The target is a PaaI family thioesterase from a Gammaproteobacteria bacterium.

Target sequence: MRDEQRRSLDGLRARAITIPMPQADRDKWAGGFNQLAAMQHFGATLDLADDKLVRVVLPKVEDHHRGGLGTSAVNGAVIAGMFDCALGVAGVMQFPRQRTGTVELSIKLLRPVVGDTLEFYAVAIKSSKAIAFAESELFSGGRLCALATGMVAIASDRDWAAVP

Starting nanobody, numbered sequentially along the chain: QVQLVESGGGLVQAGGSLRLSCAASGRIGINGVLGWFRQAPGKERESVAAIYVVTDNTHYADSVKGRFTISRDNSKNTVYLQMNSLKPEDTAVYYCAASDDPFYLDADDFQYWGQGTQVTVSS

Folding the sequences together gives this model.
Amino acid sequence: MRDEQRRSLDGLRARAITIPMPQADRDKWAGGFNQLAAMQHFGATLDLADDKLVRVVLPKVEDHHRGGLGTSAVNGAVIAGMFDCALGVAGVMQFPRQRTGTVELSIKLLRPVVGDTLEFYAVAIKSSKAIAFAESELFSGGRLCALATGMVAIASDRDWAAVP
Amino acid sequence: QVQLVESGGGLVQAGGSLRLSCAASGRIGINGVLGWFRQAPGKERESVAAIYVVTDNTHYADSVKGRFTISRDNSKNTVYLQMNSLKPEDTAVYYCAASDDPFYLDADDFQYWGQGTQVTVSS
């Protein structure tokens, strides 16, 4: 269980660039992120204690998360939404105090997710002036269940001000 | 626009209590934060307390933990600051403030401000 996950995360960390933010500031930011309506809706928690790894955990899978392929597996839409959270955070951490949005999300579902806990890990692998490239892995029961990549870009203040 | 009006300030003896109120009008974003700040003469404005609109979770400056309590009444669109065990160093103009996002809680990150209410704590 921990050995497969640990080895995979070592590889993910090796490709990662550092979050340019002190731990105290990352912890405050994560505290605010966990107050979002979307995080309450998922029942998920963000952890930014590591200086490279973004961690998003669904500690208890409920019935409303399930129903993938008409089964008890976690629904693919839930998986995709939580990857967007994890990759989006990995991206925005490269642009402190700026607003960003996901502009590309690609997911490979490797096996059905039937466990009771989901752990999403994400890193930025490259950052430019206005865009970050991110990778993410989903574990359940210590097994790798899905992979994702994403691109996260700075949003203009004009676009953000127009959102009610 | 969000408009904020503070009330409840005044003169109080050390060890006493006051309750500040802030009436809010207009619409705060779905993930907004309401907060109290204070500014003593010759000092920078500092955060006192914050409350998250979605969760009602709270945040406090270390200097006021255990003495001050922030709360909301959604039916009246009002935020409160209960200040107990007041000290002369709590003397300041207290400001109600609001932000549309929860990520940064420094004064520069808040978009809407009241005009302030004076709190004076005498020895």

All structures and changes in binding described here are a computational model's predictions, not measurements.

Y52Q, in the binder's CDR2, ranks far lower than the starting design, which remains the reference. Y52 rests against Q35 in a helix of the target. With glutamine the model finds no reliable placement for the binder, so there are no new contacts to compare, but the broad aromatic ring may be needed here.

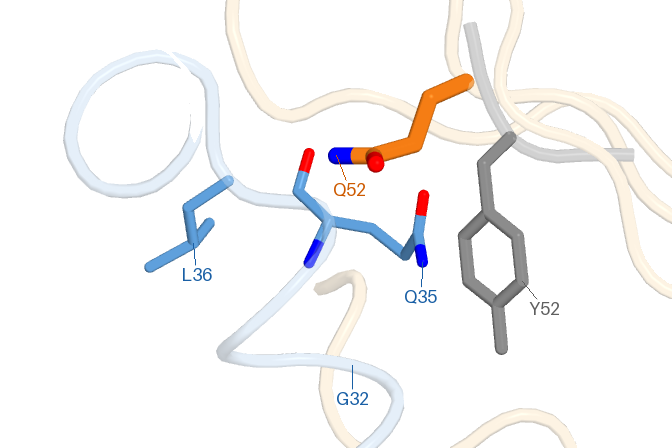
Y52Q beside target G32, Q35 and L36, with the old side chain in gray, the new one in orange and the target's residues in blue. Here and below, any dashes link polar atoms that lie close in one sampled model; the text counts only contacts that most of the models share.

With V54F, also in CDR2, the design ranks higher and becomes the reference. Valine touches only the target's A37, whereas phenylalanine keeps that contact and reaches Q40. The larger nonpolar side chain probably covers helix surface that valine leaves exposed.

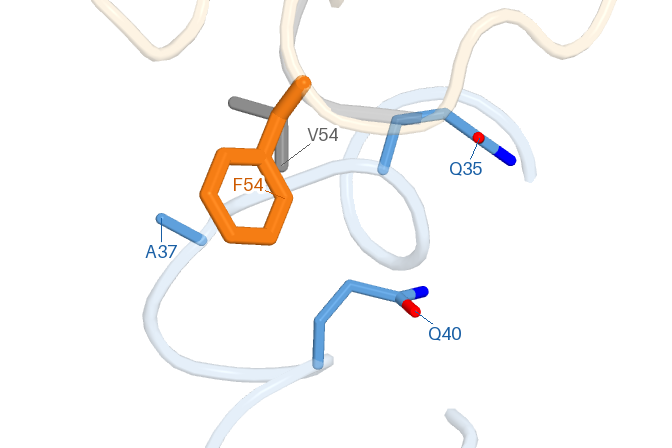
V54F with target Q35, A37 and Q40.

T55L drops the design far below the reference. In CDR2, T55 hydrogen-bonds to the target's Q35 and sits against both Q35 and Q40. Leucine has no hydroxyl to offer and retains only the Q40 contact, so losing hold of Q35 is a likely part of the cost.

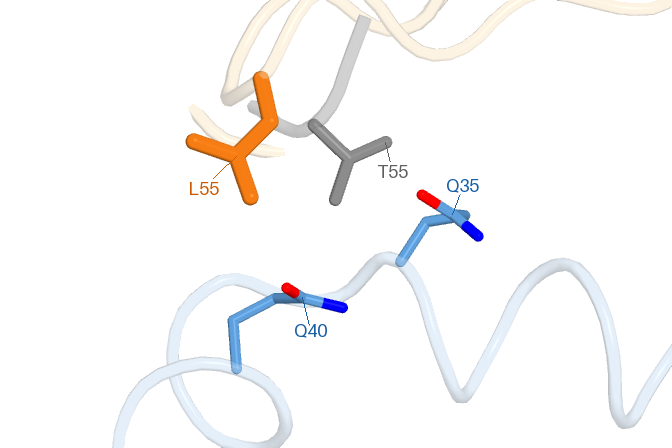
T55L with target Q35 and Q40.

The pair N31Y+F54Y ranks far lower. N31, in CDR1, lies against the target's L36 and hydrogen-bonds to the backbone of A37, while Y31 makes no lasting contact. Y54 touches L36 and A37 but gives up Q40, and the binder's I30 comes away from A37. Both loops are affected, and the loss cannot be assigned to either swap alone.

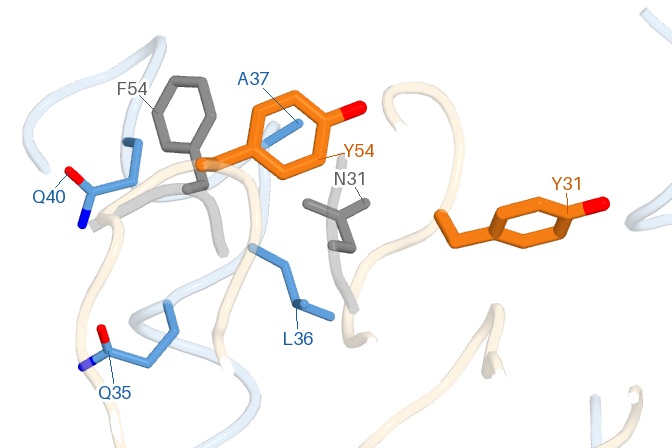
N31Y+F54Y with target Q35, L36, A37 and Q40.

Y52I ranks lower than the reference. Isoleucine still meets the target's Q35, as tyrosine does, so the contacts do not explain the drop. A branched aliphatic group may simply fit less well than a flat ring.

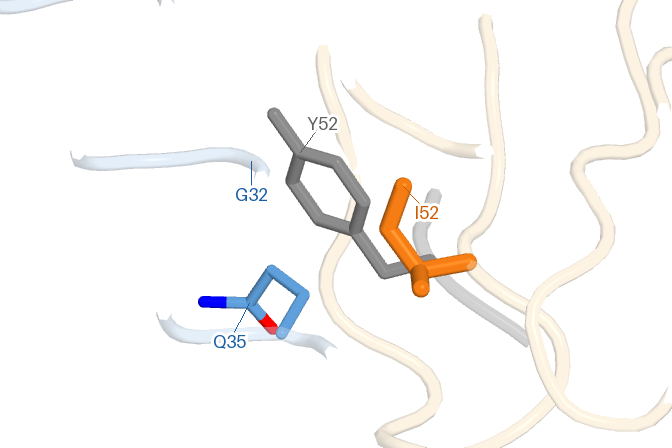
Y52I with target G32 and Q35.

In CDR3, Y104D ranks far lower. Y104 lies against the target's W29 and R97 and hydrogen-bonds to the backbone of R97. The aspartate design has no dependable binding pose. A negative charge might seem to suit the nearby arginine, but this short side chain probably cannot replace a ring bridging the target's helix and loop.

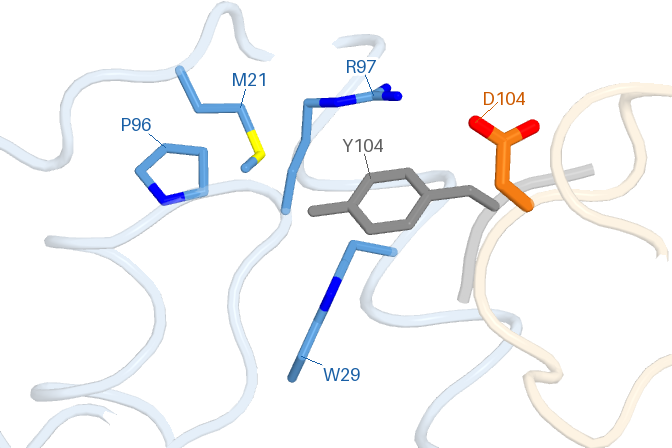
Y104D with target M21, W29, P96 and R97.

The CDR3 swap F103M ranks higher and is carried into the reference. Phenylalanine contacts the target's W29, G32, F33 and L36. Methionine lets go of L36 and keeps the rest, and the binder's neighboring Y104 gains a hydrogen bond to W29. A flexible nonpolar chain may settle into this aromatic patch in a way that leaves Y104 better placed.

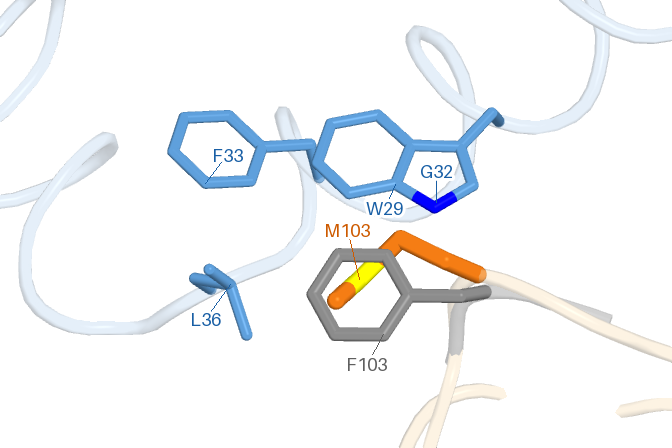
F103M with target W29, G32, F33 and L36.

F54G+M103G falls far down the ranking. In the reference, F54 covers the target's A37, Q40 and H41, and M103 covers W29, G32 and F33. With both side chains gone, the model cannot place the binder with confidence. Lost nonpolar surface and looser loops could both contribute, and the share of each swap is unknown.

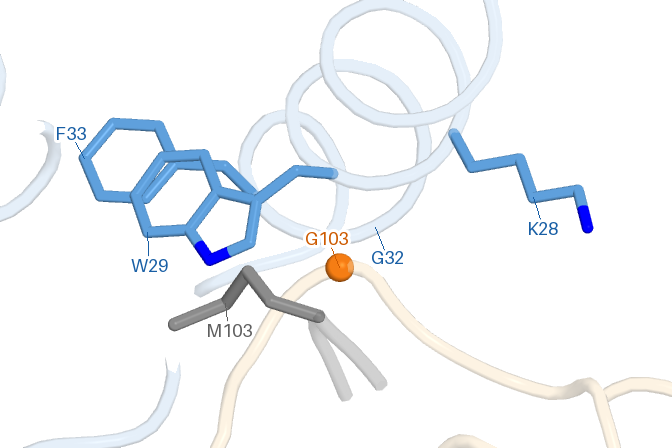
The M103G swap with target K28, W29, G32 and F33.

N31D ranks about level with the reference, which stays unchanged. Aspartate is close to asparagine in size and shape, and it preserves both the contact with the target's L36 and the hydrogen bond to the A37 backbone. The added charge appears to make little difference.

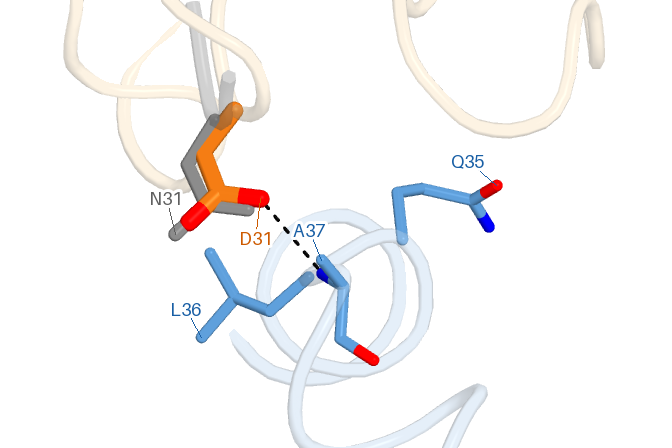
N31D with target Q35, L36 and A37.

N31D+D109N ranks higher, and both swaps enter the reference. D31 again keeps the contacts with the target's L36 and A37. In CDR3, D109 forms a salt bridge with the target's R97, whereas N109 has no persistent partner on the target. Since N31D alone changes little, the gain points to D109N, at least alongside D31. Losing a salt bridge does not explain it, though the binder's D106 also pairs with R97 and may make another acid unnecessary.

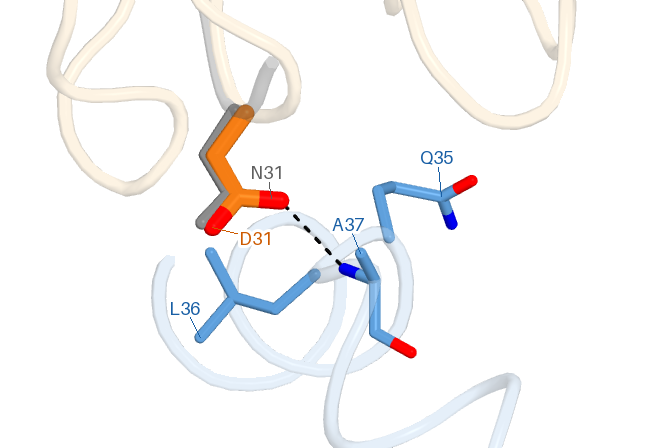
The N31D swap of this pair, with target Q35, L36 and A37.

With T55Y the design ranks far lower. Tyrosine abandons the target's Q35, touches A37, Q40 and H41, and hydrogen-bonds to H41. Other binder residues shift too: N57 gains Q40, Y104 reaches K28 and D106 forms a salt bridge with K28, while I30 loses A37, Y52 loses G32 and F54 loses Q40. The bulky ring seems to push the binder into a different fit, whose new contacts do not make up for the old.

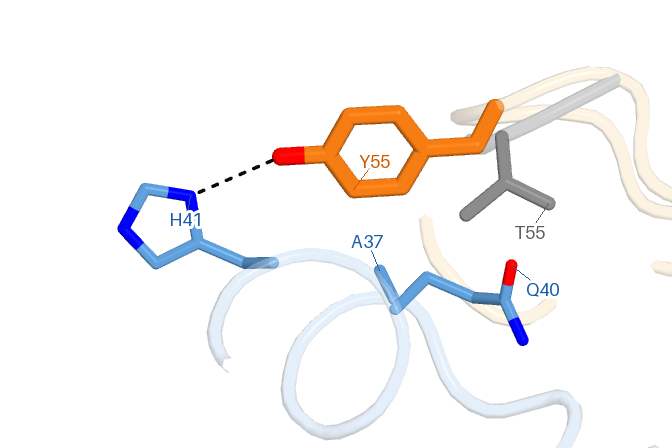
T55Y with target A37, Q40 and H41, the old binder overlaid on the new pose.

M103F, a return to the starting residue, ranks lower. Phenylalanine regains the target's L36 but now misses G32. The hydrogen bond from the binder's Y104 to W29 disappears, as do the contact of Y52 with G32 and the close fit of N57 against Q35. This supports the idea that methionine helps by letting other residues seat well.

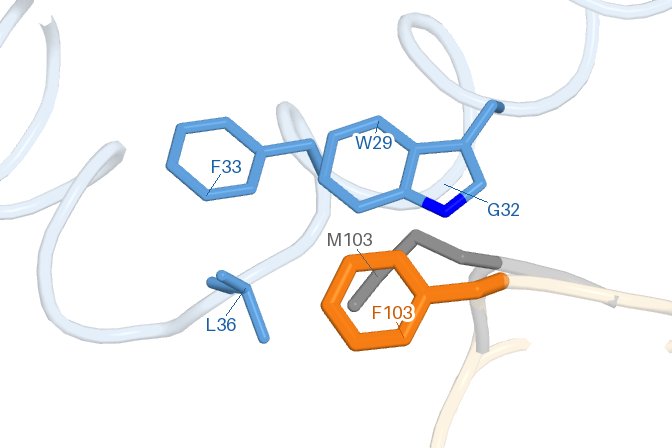
M103F with target W29, G32, F33 and L36.

Y52R lands far lower than the reference. Tyrosine here touches the target's G32 and Q35. Arginine keeps only Q35, and the binder's N57 loses its hydrogen bond to that residue. Glycine leaves the helix backbone exposed, a surface that probably suits a ring better than a long charged chain.

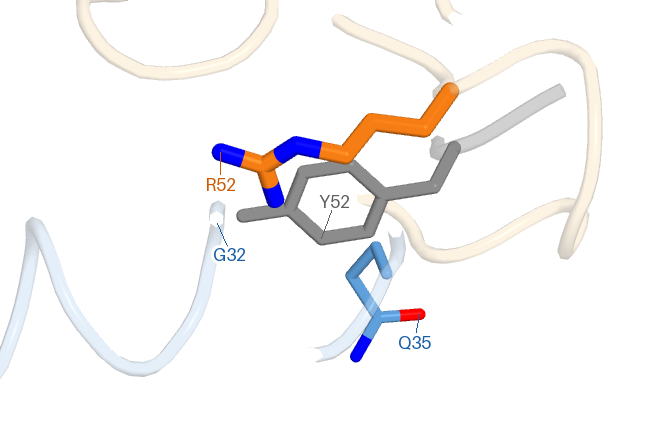
Y52R with target G32 and Q35.

T55N ranks far lower as well. Asparagine still hydrogen-bonds to the target's Q35 but lacks threonine's snug contact with Q35 and Q40. Elsewhere in the binder, Y52 loses G32 and N57 no longer rests against Q35. The hydrogen bond alone is therefore not enough. Taken with leucine and tyrosine, this suggests that the site needs threonine's compact, branched shape together with its hydroxyl.

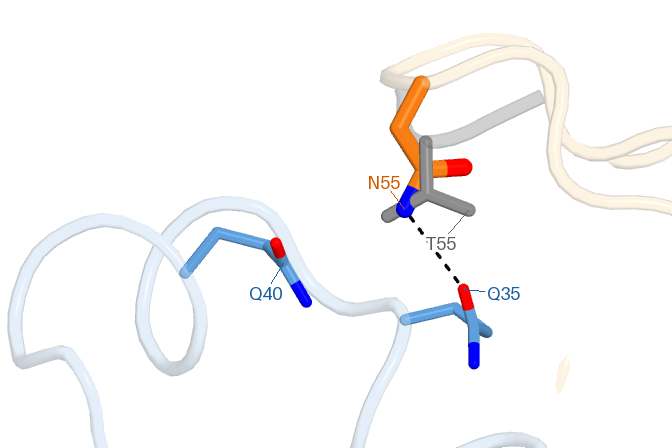
T55N with target Q35 and Q40.

For Y52K+D100N the ranking is far lower. In the reference, Y52 sits against the target's G32 and Q35, while D100 in CDR3 only grazes R99. No trustworthy pose emerges after the swaps. The other results at position 52 make lysine the likelier cause, but neither swap is tested alone.

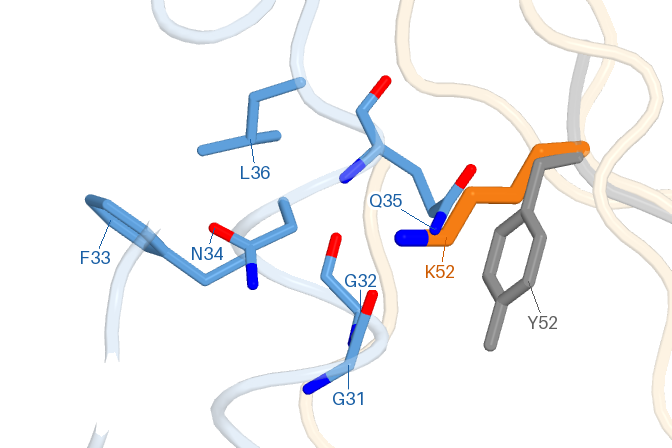
Y52K with target G31, G32, F33, N34, Q35 and L36, the variant overlaid on the earlier design's pose.

The best design overall carries N31D+V54F+F103M+D109N. It ranks far higher than the start, and its interface is predicted with confidence.

Final sequence: QVQLVESGGGLVQAGGSLRLSCAASGRIGIDGVLGWFRQAPGKERESVAAIYVFTDNTHYADSVKGRFTISRDNSKNTVYLQMNSLKPEDTAVYYCAASDDPMYLDADNFQYWGQGTQVTVSS

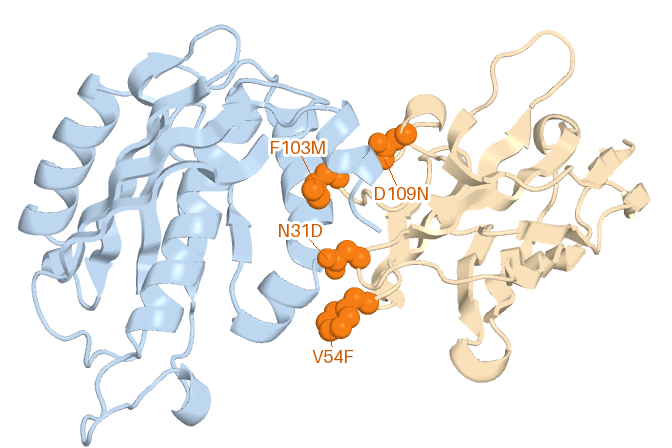
The final complex, with the target in pale blue, the binder in pale orange and side chains that differ from the start as orange spheres.

The predictions favor a binder that fits closely along the target's surface from W29 to H41 and also holds R97. Around the target's Q35, they favor the original CDR2 residues: the aromatic Y52, the small hydroxyl-bearing T55, and N57 as a further hydrogen-bond partner. Every replacement tried at 52 or 55 ranks lower. Next to them, the large nonpolar F54 is preferred to valine for covering the target's A37, Q40 and H41. In CDR1, asparagine or aspartate at 31 can bond to the A37 backbone, with I30 resting on the same residue.

In CDR3, the predictions favor flexible methionine over phenylalanine at 103 against the target's W29, G32 and F33, with P102 on L36. The ring of Y104 links W29 to R97, and D106 supplies the salt bridge to R97, while position 109 can be neutral. They argue against trading Y52 or Y104 for smaller or charged residues, changing the shape of T55, stripping the side chains from 54 and 103 together, or placing tyrosine at both 31 and 54. Added contacts are no guarantee of better predicted binding when they displace the existing fit around the target's Q35.